# Fitting a minibinder to a helical face of a bAvd-like protein

How can a small protein cover oily side chains that lie among charged ones? Burying a hydrophobic surface is favorable, but taking water from a charge is costly unless a partner replaces it. That is the problem posed by this site on a bacterial bAvd-like domain-containing protein. Nothing here is measured: all structures and binding effects are computational predictions.

The target sequence: MALYYHLPVYKASYDLLLAIFLLTKNFSREYKYTIGEDLKKTAAEMILNIYRANSAAAKKEIIQKARENLEVIRLYTRLLKDLKQISAEKLIQVNELIESVSRQTAGWQNSSK

The starting binder: SEQIREIYEEYKEIIKDFEPKYREALLNAFKGYVRSTILRDPENEEKYVEELRERVEQFRELVEDDPEDAEMFAKIFEN

Predicted complex (target, then binder):
Amino acid sequence: MALYYHLPVYKASYDLLLAIFLLTKNFSREYKYTIGEDLKKTAAEMILNIYRANSAAAKKEIIQKARENLEVIRLYTRLLKDLKQISAEKLIQVNELIESVSRQTAGWQNSSK
Amino acid sequence: SEQIREIYEEYKEIIKDFEPKYREALLNAFKGYVRSTILRDPENEEKYVEELRERVEQFRELVEDDPEDAEMFAKIFEN
């Protein structure tokens, strides 16, 4: 599997993945091993779908799966803020990464078959 | 450049206790980043070097806080 760091969407996705792994370190025990693990797994699935779309001839459906992963990430981060597991400031930082991935995957999907 | 080599050596030290195949995957990802950004667009090298420093520092924080979780992150890049 080749890494394509020259793709802006991959770079944004990598930064989001790393931010998510750092984010979960401070969750309380009851959320760390439930929602926290789900969040990390969902982010991993997202970047793997981006890898697959890069090498696929027909990309739209695979990109859609990555975008669905991103929406789960968006939902969980908002929920975790409501549960006081992340600060409003941290949510703003993570949302900037989420929006970057969202814009780039949308543009990529629209230009694909 | 000398800054990229310094960051690379720092990264190798952060991951020295990882299993060999995960170390290899992470180092290959590092080299891939350099090849695909700095070597393709050298006019923006300073920007890419700063981004690379930030990524390595964030990864150091992950390794220090939870080495097992850092290795789980590394597995994503295996193969």

Each candidate makes one or two swaps in the incumbent, the best binder so far, and is compared with it. Residues belong to the binder unless assigned to the target.

## The hydrophobic patch and its borders

Phe73 lies against target Tyr14, Leu17, Leu18 and Phe21, so what does p.Phe73Met do? Computed binding goes down sharply, and no reliable binding arrangement emerges. Methionine is also hydrophobic, which suggests that the ring's shape and rigidity matter here.

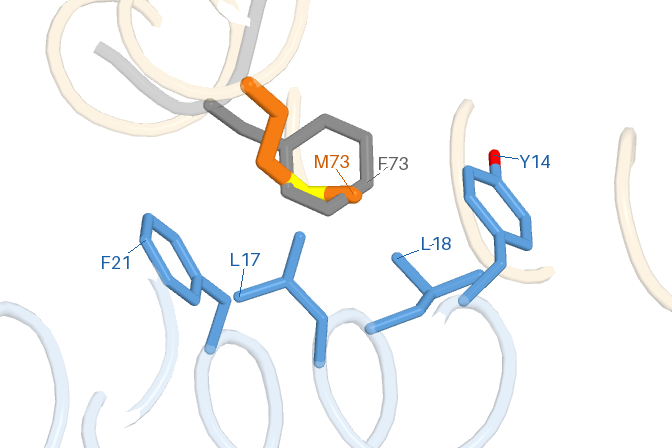
The p.Phe73Met swap, with the old side chain gray, the new one orange, and target Tyr14, Leu17, Leu18 and Phe21 blue. These views use one predicted model apiece and draw its polar contacts as dashes; the text goes by what most predictions agree on, which may be fewer bonds.

What follows from p.Glu51Arg with p.Asp69His, when Glu51 pairs with target Lys11, and Asp69 meets target Phe21 and Lys40 near the like-charged Glu37? The candidate is predicted to bind far worse, and its placement is uncertain. Removing the acids from both salt bridges is a plausible cause.

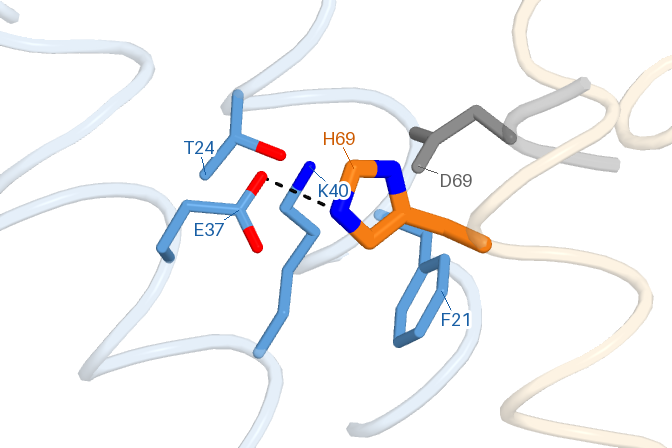
The p.Asp69His swap beside target Phe21, Glu37 and Lys40.

Leu62 covers target Phe21 and Leu22; how does p.Leu62Phe fare alongside p.Asp69Pro, which replaces the partner of target Lys40? Predicted affinity decreases steeply, leaving no trustworthy contacts to inspect. Crowding by the ring, loss of the acid or proline's backbone constraints could each contribute.

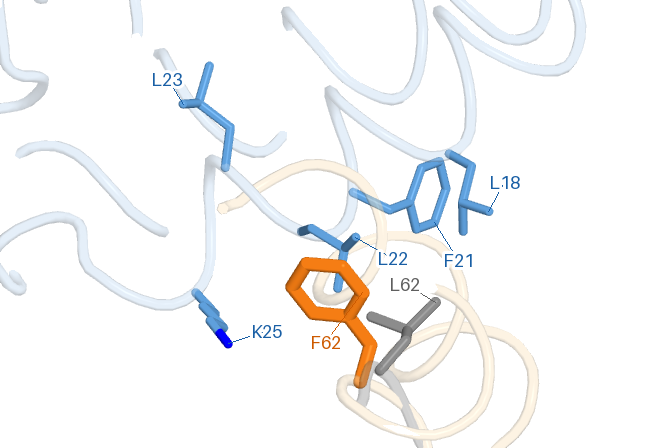
The p.Leu62Phe swap overlaid on the earlier pose, near target Phe21 and Leu22.

What about p.Phe59Met with p.Asp69Glu, changing a residue that grazes target Leu18 and lengthening the acid paired with target Lys40? The modelled interface deteriorates badly, with no dependable docking. Keeping the charge is not enough in this pair; either the acid's reach or Phe59's packing within the binder may matter.

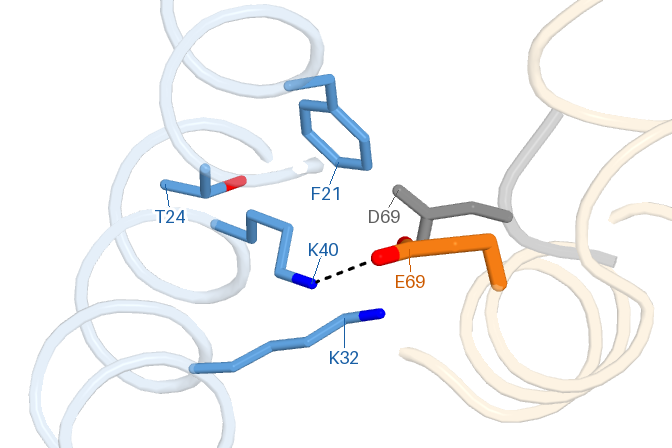
The p.Asp69Glu swap among target Phe21, Lys32 and Lys40.

Ser36 brushes target Tyr5, while Leu62 rests on target Phe21 and Leu22; what comes of p.Ser36Met with p.Leu62Ala? Together they are expected to reduce affinity greatly, and the binder's position becomes unclear. Alanine may leave a hollow, or methionine may crowd the edge.

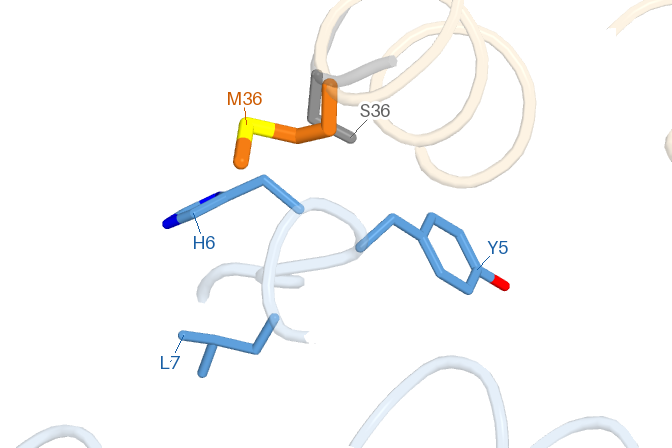
The p.Ser36Met swap overlaid on the earlier pose, near target Tyr5, His6 and Leu7.

And if that leucine undergoes p.Leu62Val, while p.Ala29Tyr enlarges a residue touching target Tyr5? Computed binding stays about level, and the incumbent remains. Tyr29 additionally reaches target Tyr10 and Tyr14. Val62 keeps leucine's partners and adds a backbone hydrogen bond to target Lys25, which trades a salt bridge with Glu61 for one with Asp66. A smaller branched side chain seems tolerable, at least alongside Tyr29.

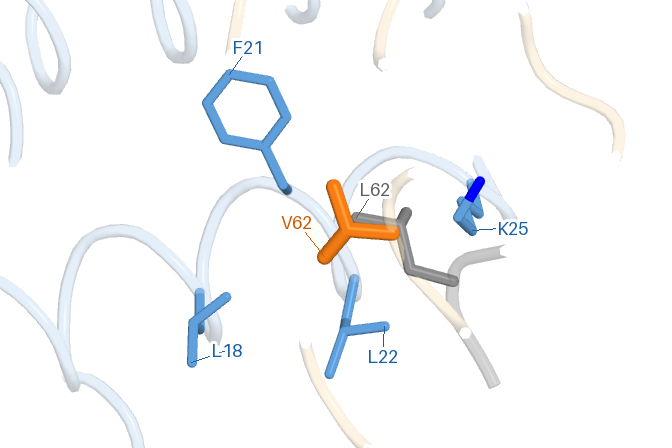
The p.Leu62Val swap with target Phe21, Leu22 and Lys25.

What does p.Ser36Ala do alone, given serine's faint contact with target Tyr5? Predicted affinity is essentially unchanged, so the swap is not kept. Alanine just skims target His6 and Leu7, suggesting that the hydroxyl contributes little in this design.

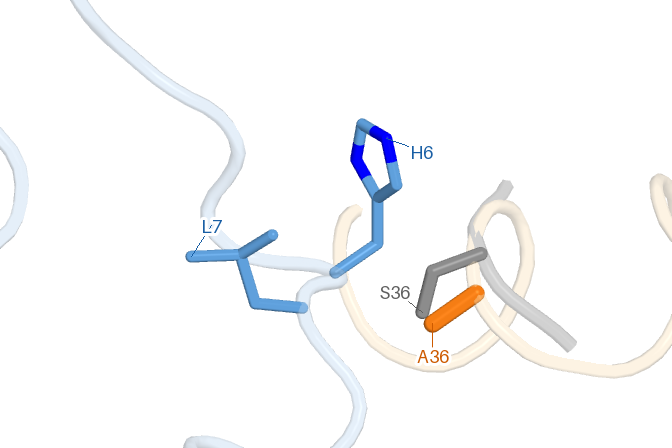
The p.Ser36Ala swap near target His6 and Leu7, with the old binder superimposed on the new pose.

How does p.Leu62Arg suit the spot where leucine meets target Phe21 and Leu22? This candidate is predicted to bind much worse and cannot be placed reliably. A positive charge probably sits poorly on that oily surface, especially near target Lys25.

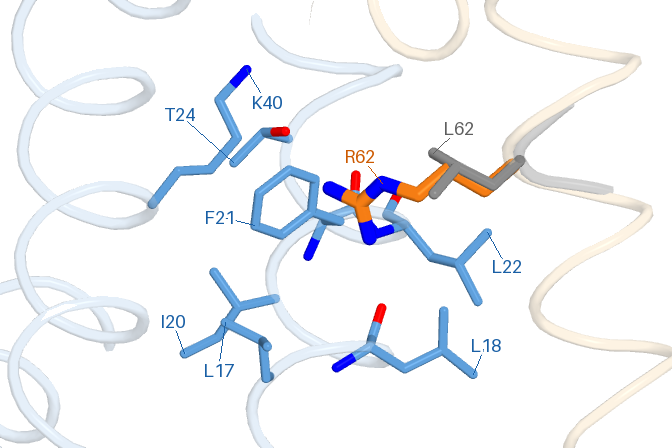
The p.Leu62Arg swap overlaid on the earlier pose, by target Leu18, Phe21 and Leu22.

Next door, Glu61 touches target Leu22 and forms a salt bridge with target Lys25; what happens with p.Glu61Tyr? Computed binding holds roughly steady, and the starting design remains the incumbent. Tyrosine lies against both residues, so added packing may offset the lost charge pair.

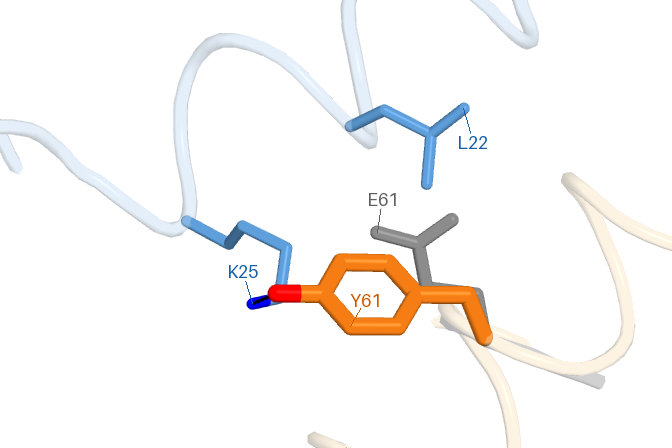
The p.Glu61Tyr swap beside target Leu22 and Lys25.

## The binder's second helix and its neighbors

Neither Arg35 nor Arg40 keeps a lasting contact with the target, so what do p.Arg35Gly and p.Arg40Ala bring? The modelled interface improves, and both swaps enter the incumbent. Gly35 only grazes target Tyr5 and His6, and Ala40 has no regular partner. Elsewhere, Tyr33 settles against target Tyr14 and hydrogen-bonds to target Asp15, while Arg55 leaves that tyrosine. The benefit appears indirect, perhaps a reseating of the second helix, and cannot be assigned to either swap.

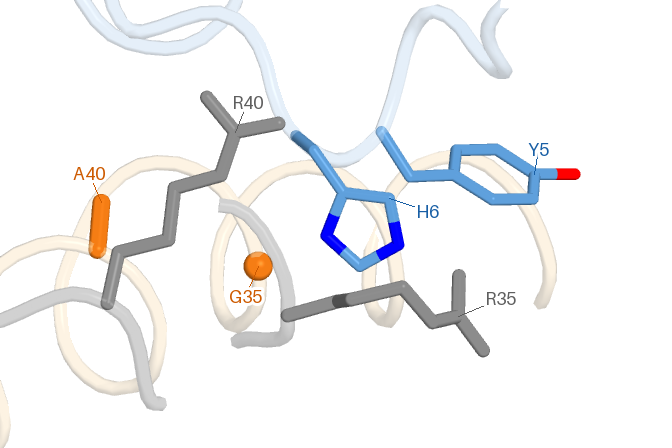
The p.Arg35Gly and p.Arg40Ala swaps with target Tyr5 and His6, the old binder superimposed on the new pose.

Ser36 now skims the target around Tyr5 to Lys11, and Gln58 lies across target Leu18 and Leu22; how do p.Ser36Gly and p.Gln58Arg fare? Predicted affinity decreases. Arg58 retains only target Leu18, and Tyr33 loses its packing with target Tyr14 and its hydrogen bond, despite gains elsewhere. A second consecutive glycine may loosen the helix, or arginine may cover the leucines less well.

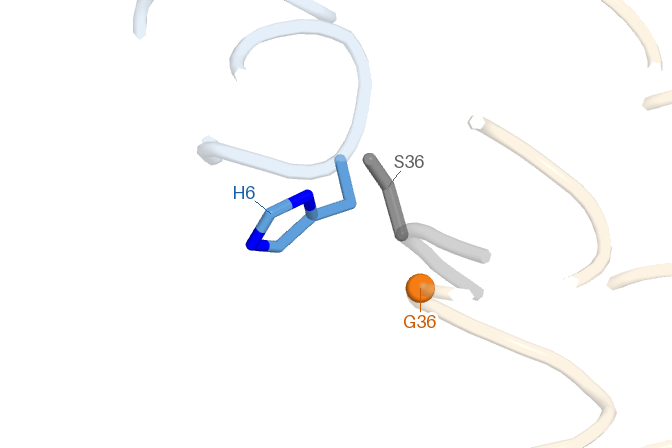
The p.Ser36Gly swap near target His6, with the old binder superimposed on the new pose.

What of p.Phe59His with p.Ile76Glu, where Phe59 brushes target Leu18 and Ile76 nestles among target Leu17, Phe21 and Ala44? Computed binding goes down drastically, with no credible bound arrangement. Burying an acid among nonpolar groups is a likely penalty, though histidine may share the blame.

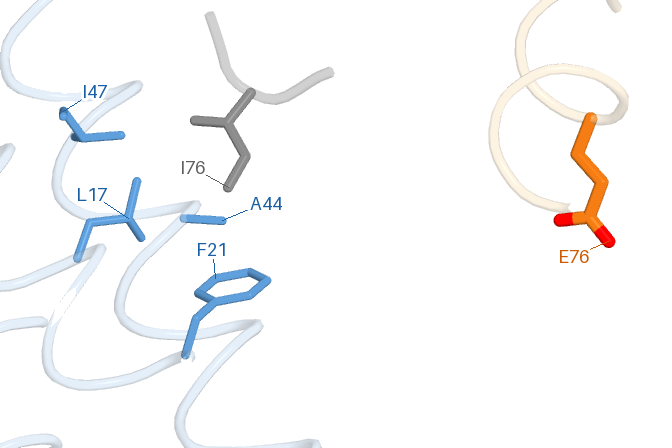
The p.Ile76Glu swap overlaid on the earlier pose, among target Leu17, Phe21, Ala44 and Ile47.

Lys31 has no consistent target partner, whereas Arg55 touches target Leu18 and pairs with target Asp15; what follows p.Lys31Leu and p.Arg55Leu? The pair is expected to reduce affinity severely, and the docking becomes uncertain. Leucine cannot supply the salt bridge, which may explain part of the loss.

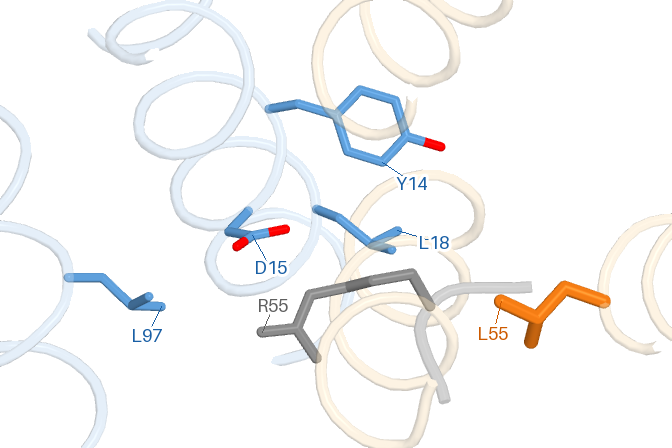
The p.Arg55Leu swap overlaid on the earlier pose, near target Tyr14, Asp15 and Leu18.

## The binder's loop, fourth helix and aromatic side chains

Asp66 sits in a loop without a persistent target contact, so what does p.Asp66Ala change? Predicted affinity increases greatly, making this the incumbent. Ala66 lightly touches target Lys25, Met72 gains target Lys40 and Phe77 reaches target Tyr51, although Asp69 slips off target Phe21. Removing an acid close to Asp65 and Asp69 may ease repulsion and help the fourth helix settle.

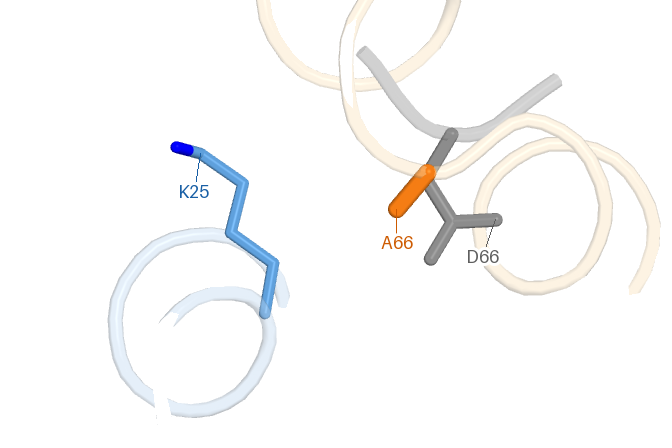
The p.Asp66Ala swap beside target Lys25.

What happens when p.Arg55Tyr replaces the partner of target Asp15, and p.Phe73Trp enlarges the ring on target Tyr14, Leu17, Leu18 and Phe21? The modelled interface deteriorates sharply. Tyr55 keeps only target Leu18, Trp73 misses target Tyr14, and Tyr33 loses some packing. Both the broken salt bridge and the bulkier ring could be responsible.

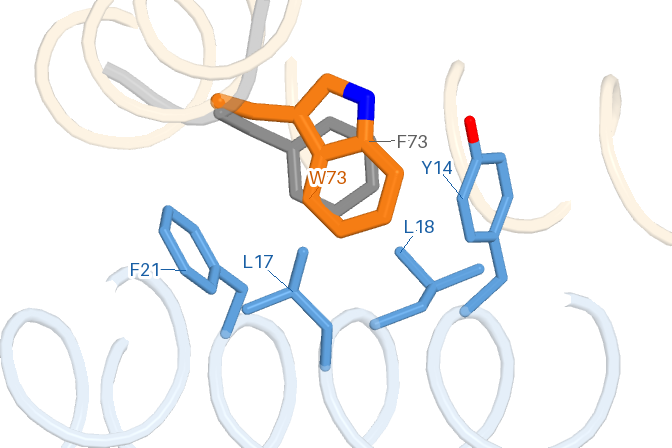
The p.Phe73Trp swap among target Tyr14, Leu17, Leu18 and Phe21.

At the binder's tip, Asn79 scarcely reaches target Met1; how does p.Asn79Leu fare? Computed binding goes down a long way. Leu79 grazes target Leu48 and Tyr51, while Phe77 loses target Ile47 and Tyr51, and Gln58 loses target Leu18. The leucine may disturb Phe77's seating while offering little in return.

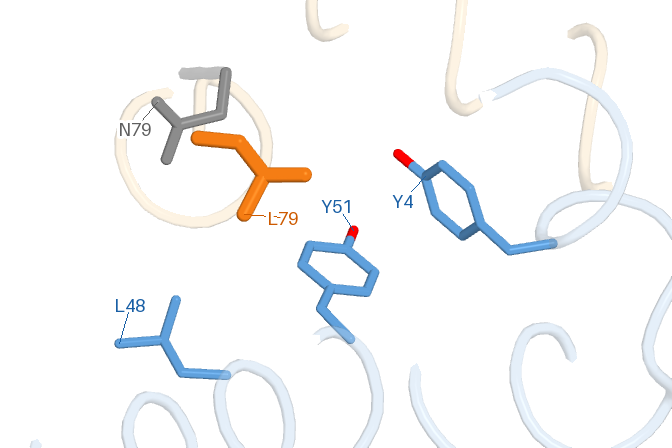
The p.Asn79Leu swap near target Tyr4, Leu48 and Tyr51.

Tyr11 and Phe59 make glancing contacts with target Tyr14 and Leu18, respectively; what do p.Tyr11Met and p.Phe59Leu do? The candidate is predicted to bind far worse. Both new residues still touch only lightly, but the binder shifts, and Ala29 and Tyr33 lose their hydrogen bonds to target Tyr10 and Asp15. One or both rings may brace the binder's own fold.

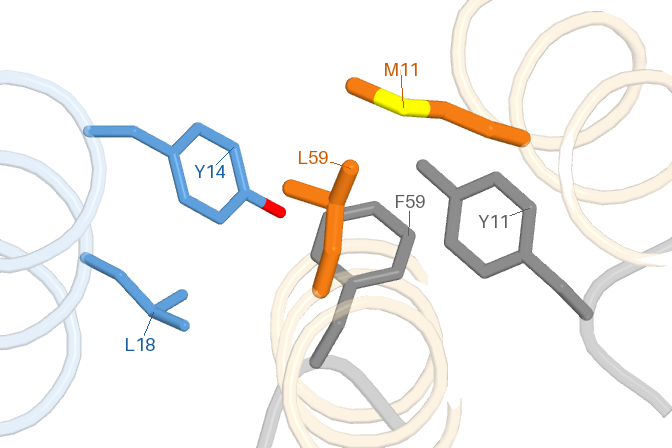
The p.Phe59Leu and p.Tyr11Met swaps with target Tyr14 and Leu18.

What results when p.Glu51Gln neutralizes the partner of target Lys11, and p.Phe73Tyr adds a hydroxyl to the ring spanning target Tyr14, Leu17, Leu18 and Phe21? Predicted affinity decreases greatly. Gln51 hardly reaches the lysine, and Tyr73, like tryptophan, loses target Tyr14. The missing salt bridge, a poorly accommodated hydroxyl or both may account for it.

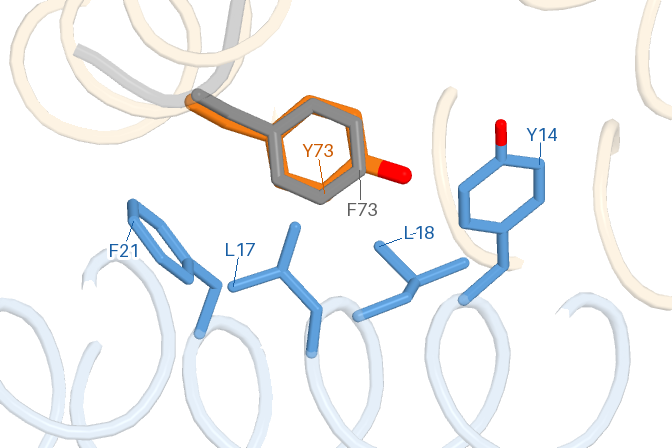
The p.Phe73Tyr swap against target Tyr14, Leu17, Leu18 and Phe21.

With Tyr11 just brushing target Tyr14 and Leu39 lacking a stable target contact, what comes of p.Tyr11Phe and p.Leu39Tyr? Computed binding goes up, and both swaps are kept. Tyr39 rests against target His6 and Ser36 against target Lys11, while Phe11 has no lasting target partner. Arg55 no longer crowds that lysine's charge, though Glu51 nears target Asp15. The added edge contact may help, as may altered internal packing around Phe11.

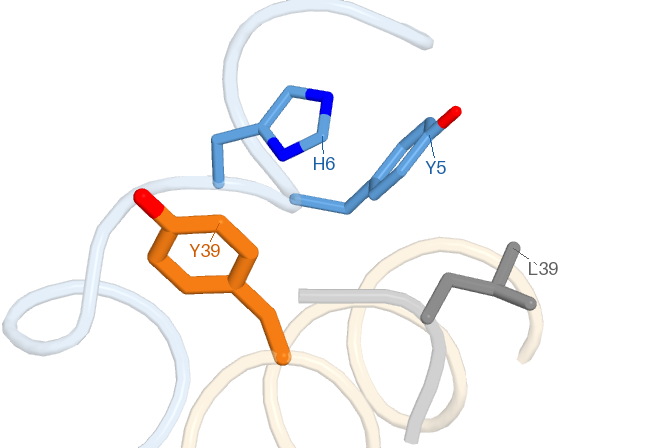
The p.Leu39Tyr swap near target Tyr5 and His6, with the old binder superimposed on the new pose.

## The whole interface

The best design carries p.Tyr11Phe, p.Arg35Gly, p.Leu39Tyr, p.Arg40Ala and p.Asp66Ala. It is predicted to bind far better than the start, with a confidently modelled interface.

Its sequence: SEQIREIYEEFKEIIKDFEPKYREALLNAFKGYVGSTIYADPENEEKYVEELRERVEQFRELVEDAPEDAEMFAKIFEN

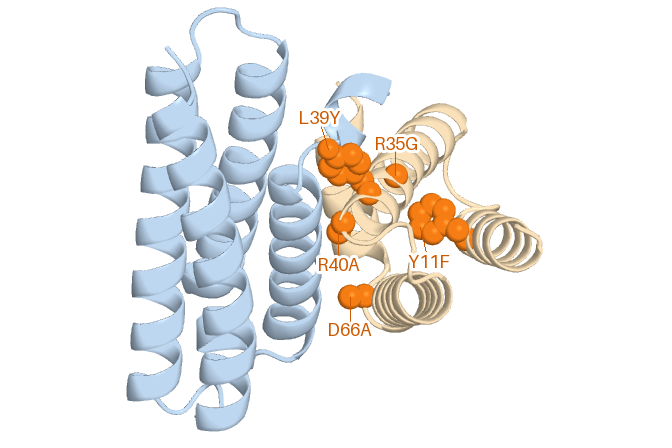
The final complex, with the target pale blue, the binder pale orange and side chains that differ from the start as orange spheres.

So what does this target want? The predictions favor a hydrophobic center of Leu62, Met72, Phe73, Ile76 and Phe77 over the target surface around Tyr14, Leu17 and Phe21. Phenylalanine fares best among the residues tried at 73, and branched nonpolar side chains appear to suit 62 and 76.

Around that center, they favor complementary charges: Glu51 for target Lys11, Arg55 for target Asp15, Asp65 for target Lys25 and Asp69 for target Lys40, although no swap isolates these pairs. The second helix adds aromatic contacts through Tyr33 and Tyr39. Small neutral residues are favored at 66 and, jointly, at 35 and 40, despite making little direct contact.

The predictions argue against putting charge into the hydrophobic center, reshaping Phe73 or placing leucine at 79. They also advise caution with Phe59 and the salt bridges at 51, 55 and 69, since every candidate that alters them, always alongside another swap, is predicted to bind far worse.